# Shaping a minibinder for a DUF4440 protein

The target is a DUF4440 domain-containing protein from Burkholderiales.

Target sequence: MPRPLNEQQAIHALYSRMHRAMVASDTRTLASMLTDDFCLVHMTGYDQPRSEWLAHIESGQMRYHNSVEEDVVVKVDGNKATLRGRNRVNADIWGARGIWPLQLDIDLTLHDGQWLMSGARASTY

Starting binder sequence: MKNLKFIQIFVNAKKIGDNVRFNVVFAFRDEDEIIEVLQFTVTVPKSEAESFLEKLKKIAKKYGLKSIYGLERAEKLIQ

Folding the sequences together gives this model.
């Protein structure tokens, strides 16, 4: 049975909203999108905990100035989904300012009718 | 014309038995765009782990980098 298109659109919209929240430093909205055990895995393999990622955004150690979406692929399988998102992100990462070609591979799970991000892996494209 | 500037080193360390595995990223920028990212892995015995981090610090100093992202966390892990 083909997957309803609206689930893919809802997950894509969640990804877009995540980037807007990152640019706005809106950690309350970001937290509402994440499972409690969410981790962001950096290119170095560091599993950054949810609380650390949000704290670094609040402190400005991770500052997102602008984000332009280039490509998003969503796959839904029951209560689980994956998203590969590619954005050009103008960011300061510990003083390393630049436009990063950021790829996020995001895992999602359905919780009480709401899709939440359960993990993300960062790379460049 | 490309005018690559070496702008940042990222490092993460994990213990693997009697060894330490370092994952390292070098980032390069042309004007304001990150256009090249070099990633590599080095595994050394625990006894050589501090020496490896000192080499990264020498590279950072040579190229005028103010810091290495993840360095403090890596130093704590190998102590």
């Amino acid at each position: 049975m083909p997957r309803p298109l609206n689930e893919q659109q809802a997950i894509h919209a969640l990804y877009s909203r995540m980037h807007r929240a990152m640019v706005a430093s809106d950690t309350r909205t970001l937290a509402s999108m994440l499972t409690d055990d969410f981790c962001l895995v950096h290119m170095t393999g560091y599993d950054q905990p949810r609380s650390e990622w949000l704290a670094h955004i609040e402190s400005g150690q991770m500052r997102y100035h602008n984000s332009v979406e280039e490509d998003v692929v969503v796959k839904v399988d029951g209560n689980k989904a994956t998203l590969r998102g590619r954005n050009r992100v103008n960011a300061d990462i510990w003083g390393a300012r630049g436009i990063w070609p950021l790829q996020l591979d995001i895992d999602l799970t359905l919780h009480d009718g709401q899709w939440l991000m359960s993990g993300a892996r960062a790379s460049t494209y | 014309m490309k005018n690559l500037k070496f702008i940042q080193i990222f490092v993460n360390a994990k213990k693997i038995g009697d060894n330490v595995r370092f994952n390292v990223v070098f980032a390069f920028r042309d004007e304001d765009e990150i256009i090249e990212v070099l990633q590599f892995t080095v595994t050394v015995p625990k006894s050589e782990a501090e020496s490896f981090l000192e080499k990264l610090k020498k590279i950072a100093k040579k190229y005028g980098l103010k810091s290495i992202y993840g360095l403090e966390r890596a130093e704590k892990l190998i102590q």

All structures and changes in binding described here are computed predictions, not measurements.

## The binder's sheet and nearby loops

What happens on mutating binder asparagine 23 to glycine, removing a second-strand side chain that hydrogen-bonds to the backbone of target Thr44?

Predicted binding is stronger, and this variant becomes the parent for subsequent mutations. Gly23 only grazes that threonine, but binder Lys14 gains a salt bridge to target Asp47, while binder Gln39 and Tyr69 hydrogen-bond to target Met43 and Trp94, respectively. Removing the side chain may let the sheet settle more favorably.

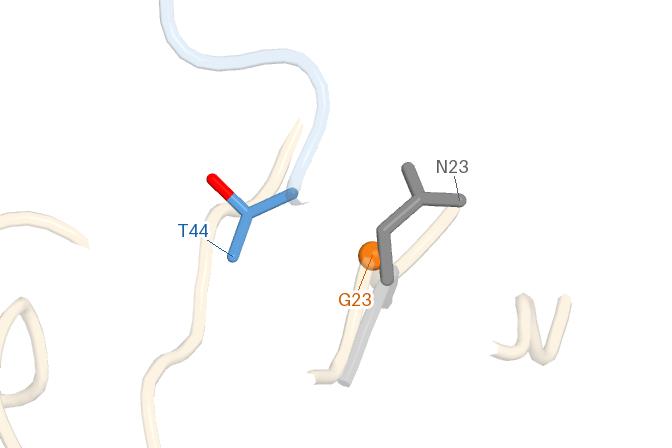
Asparagine 23 to glycine beside target Thr44, with the old side chain gray, the new residue orange and the target blue. Each close-up shows one of several predicted models, with close polar atoms joined by dashes; the text goes by what most predictions agree on, which may be fewer bonds.

Can the third strand accept valine 37 to proline, where the valine rests against target Met43?

The mutation is predicted to be tolerated, and the parent stays. Pro37 meets target Thr124 instead, apparently an even trade.

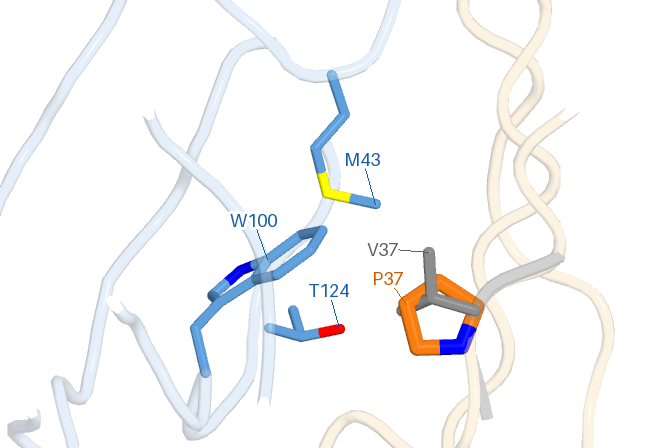
Valine 37 to proline, with target Met43, Trp100 and Thr124.

Binder Glu33 forms a salt bridge with target Arg88 and lies against target Ile99. How does glutamate 33 to serine fare?

It ranks far worse. Serine scarcely reaches target Gly98 and Ile99, and first-strand contacts with target Trp94 and Ala96 are lost. Either the missing charge or the shorter reach could be responsible.

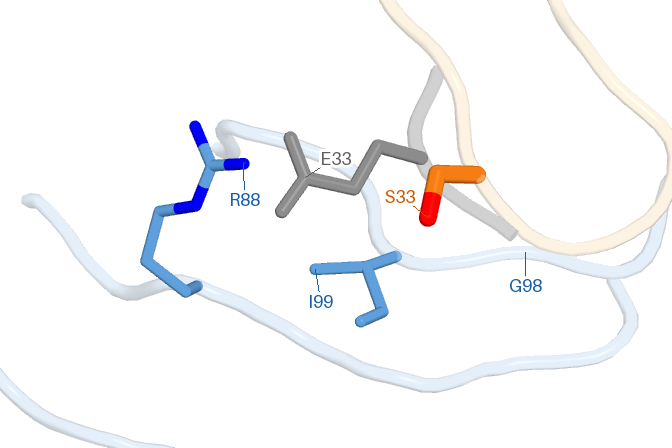
Glutamate 33 to serine, with target Arg88, Gly98 and Ile99.

What about tyrosine 69 to leucine, replacing a loop residue that packs against and hydrogen-bonds to target Trp94?

The variant scores level with the parent and is not kept. Leucine contacts target Ile93 and Trp94, so hydrophobic packing may compensate for lost hydrogen bonding.

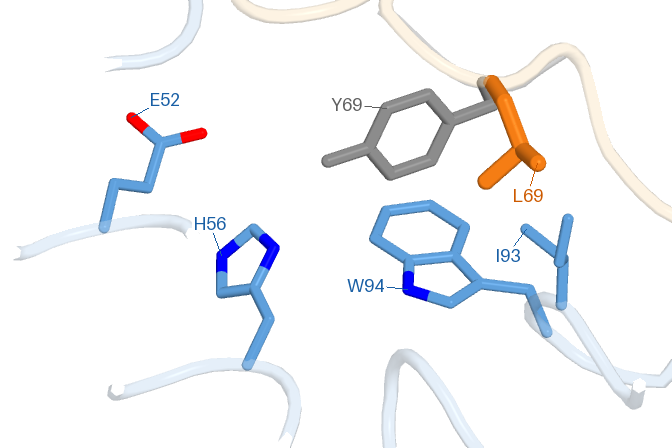
Tyrosine 69 to leucine, with target Glu52, His56, Ile93 and Trp94.

On the second strand, binder Arg29 hydrogen-bonds to the backbone of target Arg97. What does arginine 29 to histidine do?

It is predicted to destabilize the complex greatly. His29 merely brushes target Arg97 and Gly98, and binder Tyr69 loses its hydrogen bond. Histidine is probably too short to reach the backbone as arginine does.

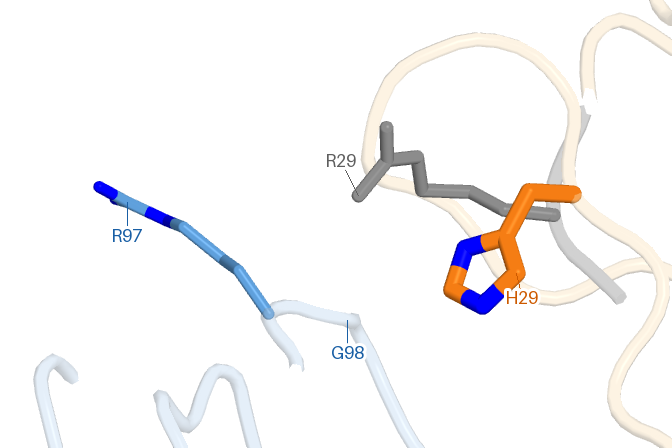
Arginine 29 to histidine, with target Arg97 and Gly98.

How does phenylalanine 10 to leucine compare, given that this first-strand ring touches target Trp94, Ala96 and Trp100?

Predicted binding hardly changes, and the parent stays. Leu10 sits against target Thr44 and Trp94, while binder Gln8 moves its hydrogen bond from target Trp94 to Gly95. A smaller hydrophobic side chain seems sufficient.

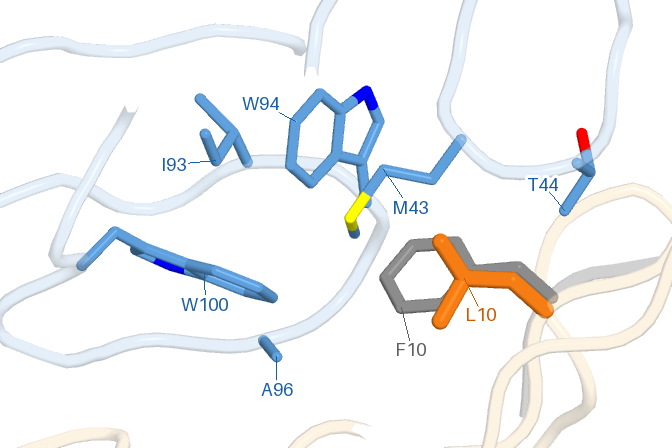
Phenylalanine 10 to leucine, with target residues including Thr44, Trp94, Ala96 and Trp100.

Binder Asp32, in a loop, pairs its backbone with that of target Ile99. What follows from aspartate 32 to glutamate?

The variant ranks about the same and is set aside. The hydrogen bond persists, likely because it does not involve the side chain.

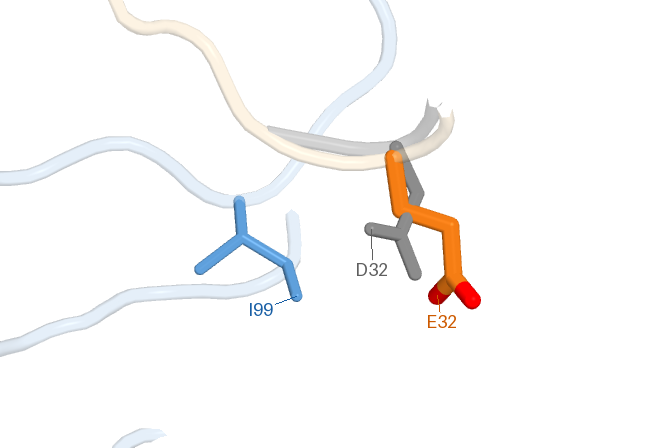
Aspartate 32 to glutamate, with target Ile99.

## Polar contacts and neighboring packing

Binder Gln8 and Gln39 hydrogen-bond to the backbones of target Trp94 and Met43, respectively, while binder Ile78, in a helix, has no lasting contact. What comes of glutamine 8 to alanine, glutamine 39 to glutamate and isoleucine 78 to valine?

Together they are predicted to be tolerated, but are not adopted. Those hydrogen bonds vanish, suggesting they are dispensable here, and Glu39 still rests on target Met43.

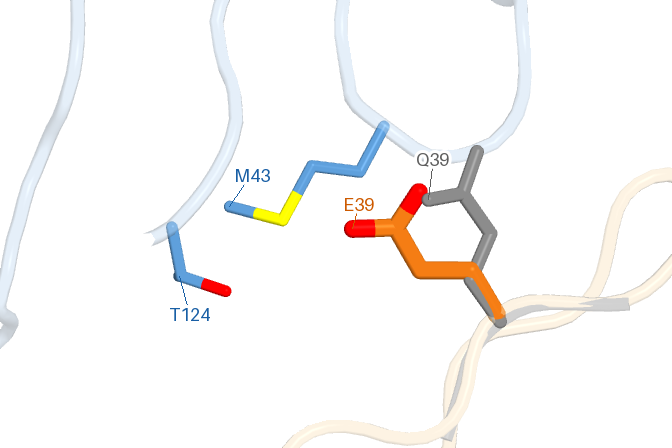
Glutamine 39 to glutamate, with target Met43 and Thr124.

What if glutamate 33 to arginine reverses the charge beside target Arg88 and Ile99?

Predicted binding is about equal, and the parent remains. Arg33 loses the salt bridge but, unlike serine, stays against target Ile99. In this parent, reach appears to matter more than charge.

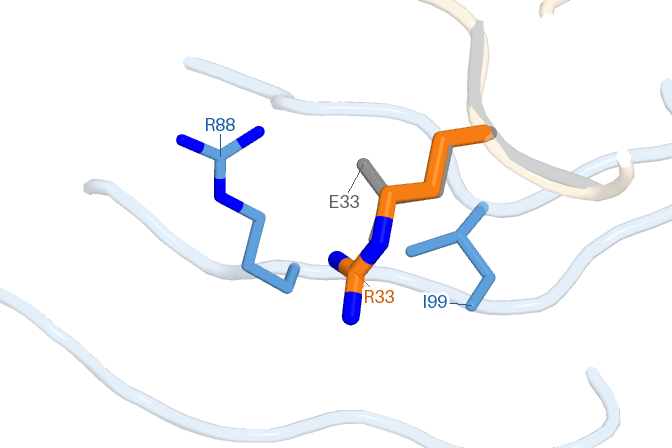
Glutamate 33 to arginine, with target Arg88 and Ile99.

Binder Gln8 bonds to target Trp94, and binder Val11 grazes target Thr44. Binder Ile34 covers target Gly98, Ile99 and Trp100, pairing backbones with Ile99. How do glutamine 8 to glutamate, valine 11 to threonine and isoleucine 34 to valine fare together?

They score far below the parent. Glu8 loses the hydrogen bond, Thr11 remains marginal, and Val34 keeps its backbone pairing but leaves target Gly98. Reduced packing or the new charge may contribute, though neither is isolated.

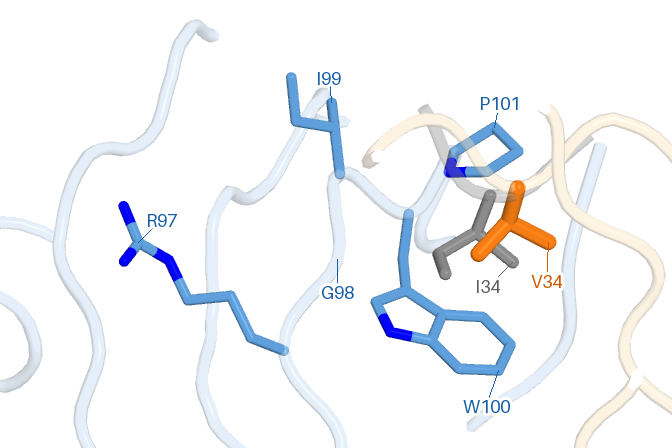
Isoleucine 34 to valine, with target Arg97 through Pro101.

Binder Phe6 has no persistent contact, Gly23 skims target Thr44, and binder Val37 meets target Met43. What happens with phenylalanine 6 to leucine, glycine 23 to asparagine and valine 37 to proline?

Predicted binding is much weaker. Asn23 presses on target Thr44 again, Pro37 hardly reaches target Thr124, and binder Lys14 loses target Gly45 and Asp47. Since proline alone is tolerated, the restored asparagine is a plausible but unproven cause.

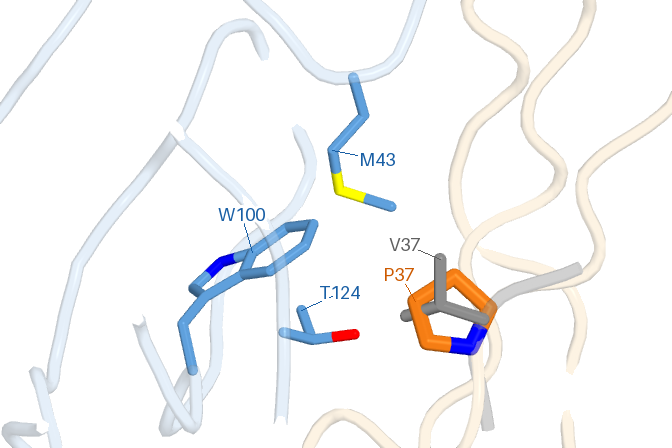
Valine 37 to proline, with target Met43, Trp100 and Thr124.

What results from arginine 29 to phenylalanine, glutamate 33 to glutamine and glutamine 39 to glutamate, replacing the polar partners of target Arg97, Arg88 and Met43, respectively?

The combination is predicted to be severely damaging. All those polar links disappear, although Phe29 lies against target Gly98 and Glu39 hydrogen-bonds to target Thr124. Gln33 makes only glancing contact. Losing binder Arg29 may matter, as the histidine variant suggests.

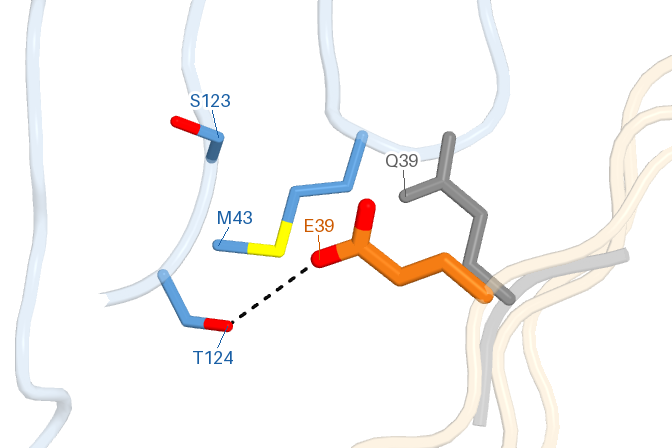
Glutamine 39 to glutamate, with target Met43, Ser123 and Thr124.

Binder Val25 and Val37 both touch target Met43, with Val25 also on target Thr44, while binder Glu33 pairs with target Arg88. How do valine 25 to threonine, glutamate 33 to glutamine and valine 37 to lysine rank?

They rank far worse. No reliable bound arrangement emerges, so contacts cannot explain the result. Polar groups may be poorly suited to the hydrophobic methionine.

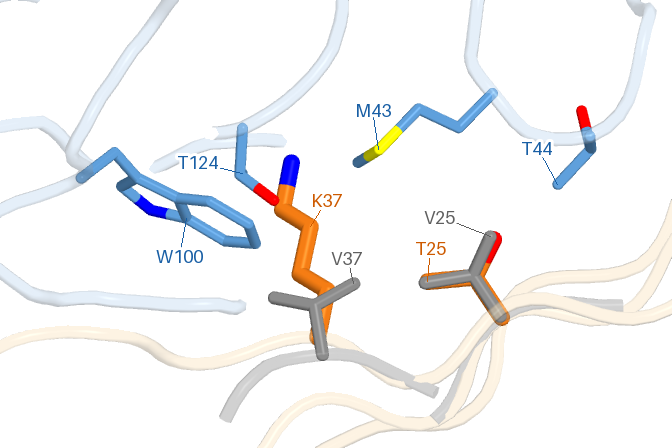
Valine 37 to lysine and valine 25 to threonine, overlaid on the parent's pose, with target Met43, Thr44, Trp100 and Thr124.

## Along the first and third strands

Binder Ile7 touches target Ala96, binder Asn12 meets target Thr44 and Tyr46, and binder Asp32 pairs with target Ile99. What about isoleucine 7 to methionine, asparagine 12 to methionine and aspartate 32 to tyrosine?

The variant scores far below the parent. Met7 loses contact, Met12 lies against target Tyr46 and Trp94, and binder Gln8 disengages. Tyr32 keeps the backbone bond, so the disturbed first strand is a possible explanation.

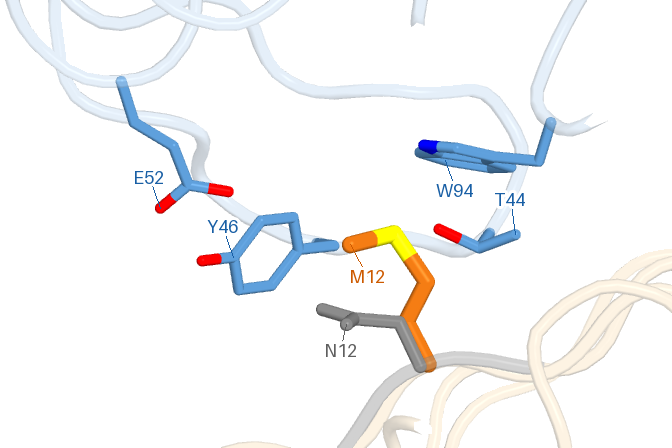
Asparagine 12 to methionine, with the parent overlaid on the new pose beside target Thr44, Tyr46, Glu52 and Trp94.

What happens with isoleucine 7 to valine, isoleucine 34 to threonine and valine 37 to proline, whose original side chains touch target Ala96, Gly98 through Trp100, and Met43, respectively?

Predicted binding is stronger, and this variant becomes the parent. Val7 only skims the target, while Pro37 contacts target Met43 and Thr124. Thr34 hydrogen-bonds to target Arg88, whose salt bridge disappears, and rests on target Pro101. Backbone pairing with target Ile99 passes from binder positions 32 and 34 to Glu33 and Ile35. The strand seems to slide by one residue into a better fit, though no single mutation can be credited.

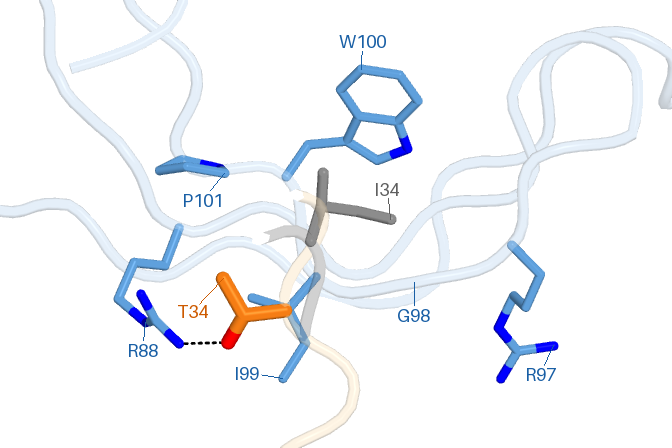
Isoleucine 34 to threonine, with target Arg88 and Arg97 through Pro101.

Binder Gln8 contacts target Trp94 and Ala96, binder Glu33 now pairs backbones with target Ile99, and binder Gly70, in a loop, has no stable partner. How do glutamine 8 to glycine, glutamate 33 to glycine and glycine 70 to isoleucine fare?

They rank worse. Gly33 keeps the pairing and Ile70 reaches target Trp94, but Gly8 largely disengages and binder Lys14 loses target Gly45 and Asp47. The added glycines may make the strands too flexible.

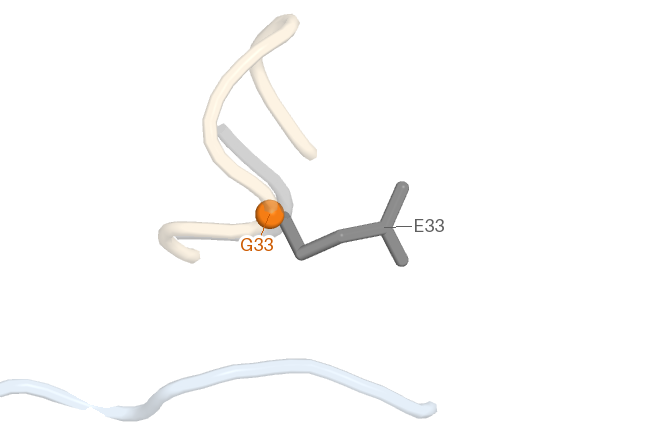
Glutamate 33 to glycine, with no target residue close enough to be drawn.

## The whole interface

The best design carries asparagine 23 to glycine, isoleucine 7 to valine, isoleucine 34 to threonine and valine 37 to proline. It ranks far better than the starting binder, with a confidently predicted interface.

Final binder sequence: MKNLKFVQIFVNAKKIGDNVRFGVVFAFRDEDETIEPLQFTVTVPKSEAESFLEKLKKIAKKYGLKSIYGLERAEKLIQ

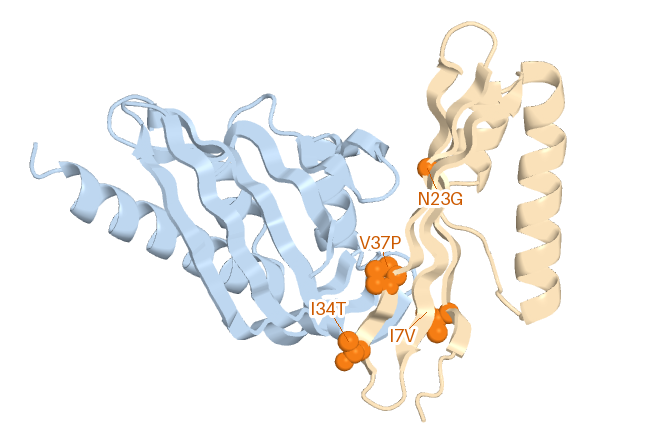
The final complex, with the target pale blue, the binder pale orange and side chains that differ from the start as orange spheres.

The predictions favor a binder strand that pairs with the backbone of target Ile99. In the best design, hydrophobic Ile35 covers target Gly98 through Trp100, and polar Thr34 meets target Arg88. They also favor a long hydrogen-bond donor, arginine, at binder position 29, and glycine at 23, which accompanies the salt bridge from binder Lys14 to target Asp47. Nonpolar binder residues at 25 and 37 suit target Met43, while aromatic residues or leucine at 10 and 69 suit target Trp94.

The predictions argue against replacing binder Arg29, or shortening residue 33 to serine while its side chain lies against target Ile99. Less certainly, because these mutations occur only in combinations, they discourage polar residues at binder positions 25 and 37, methionines at 7 and 12, and glycines at 8 and 33.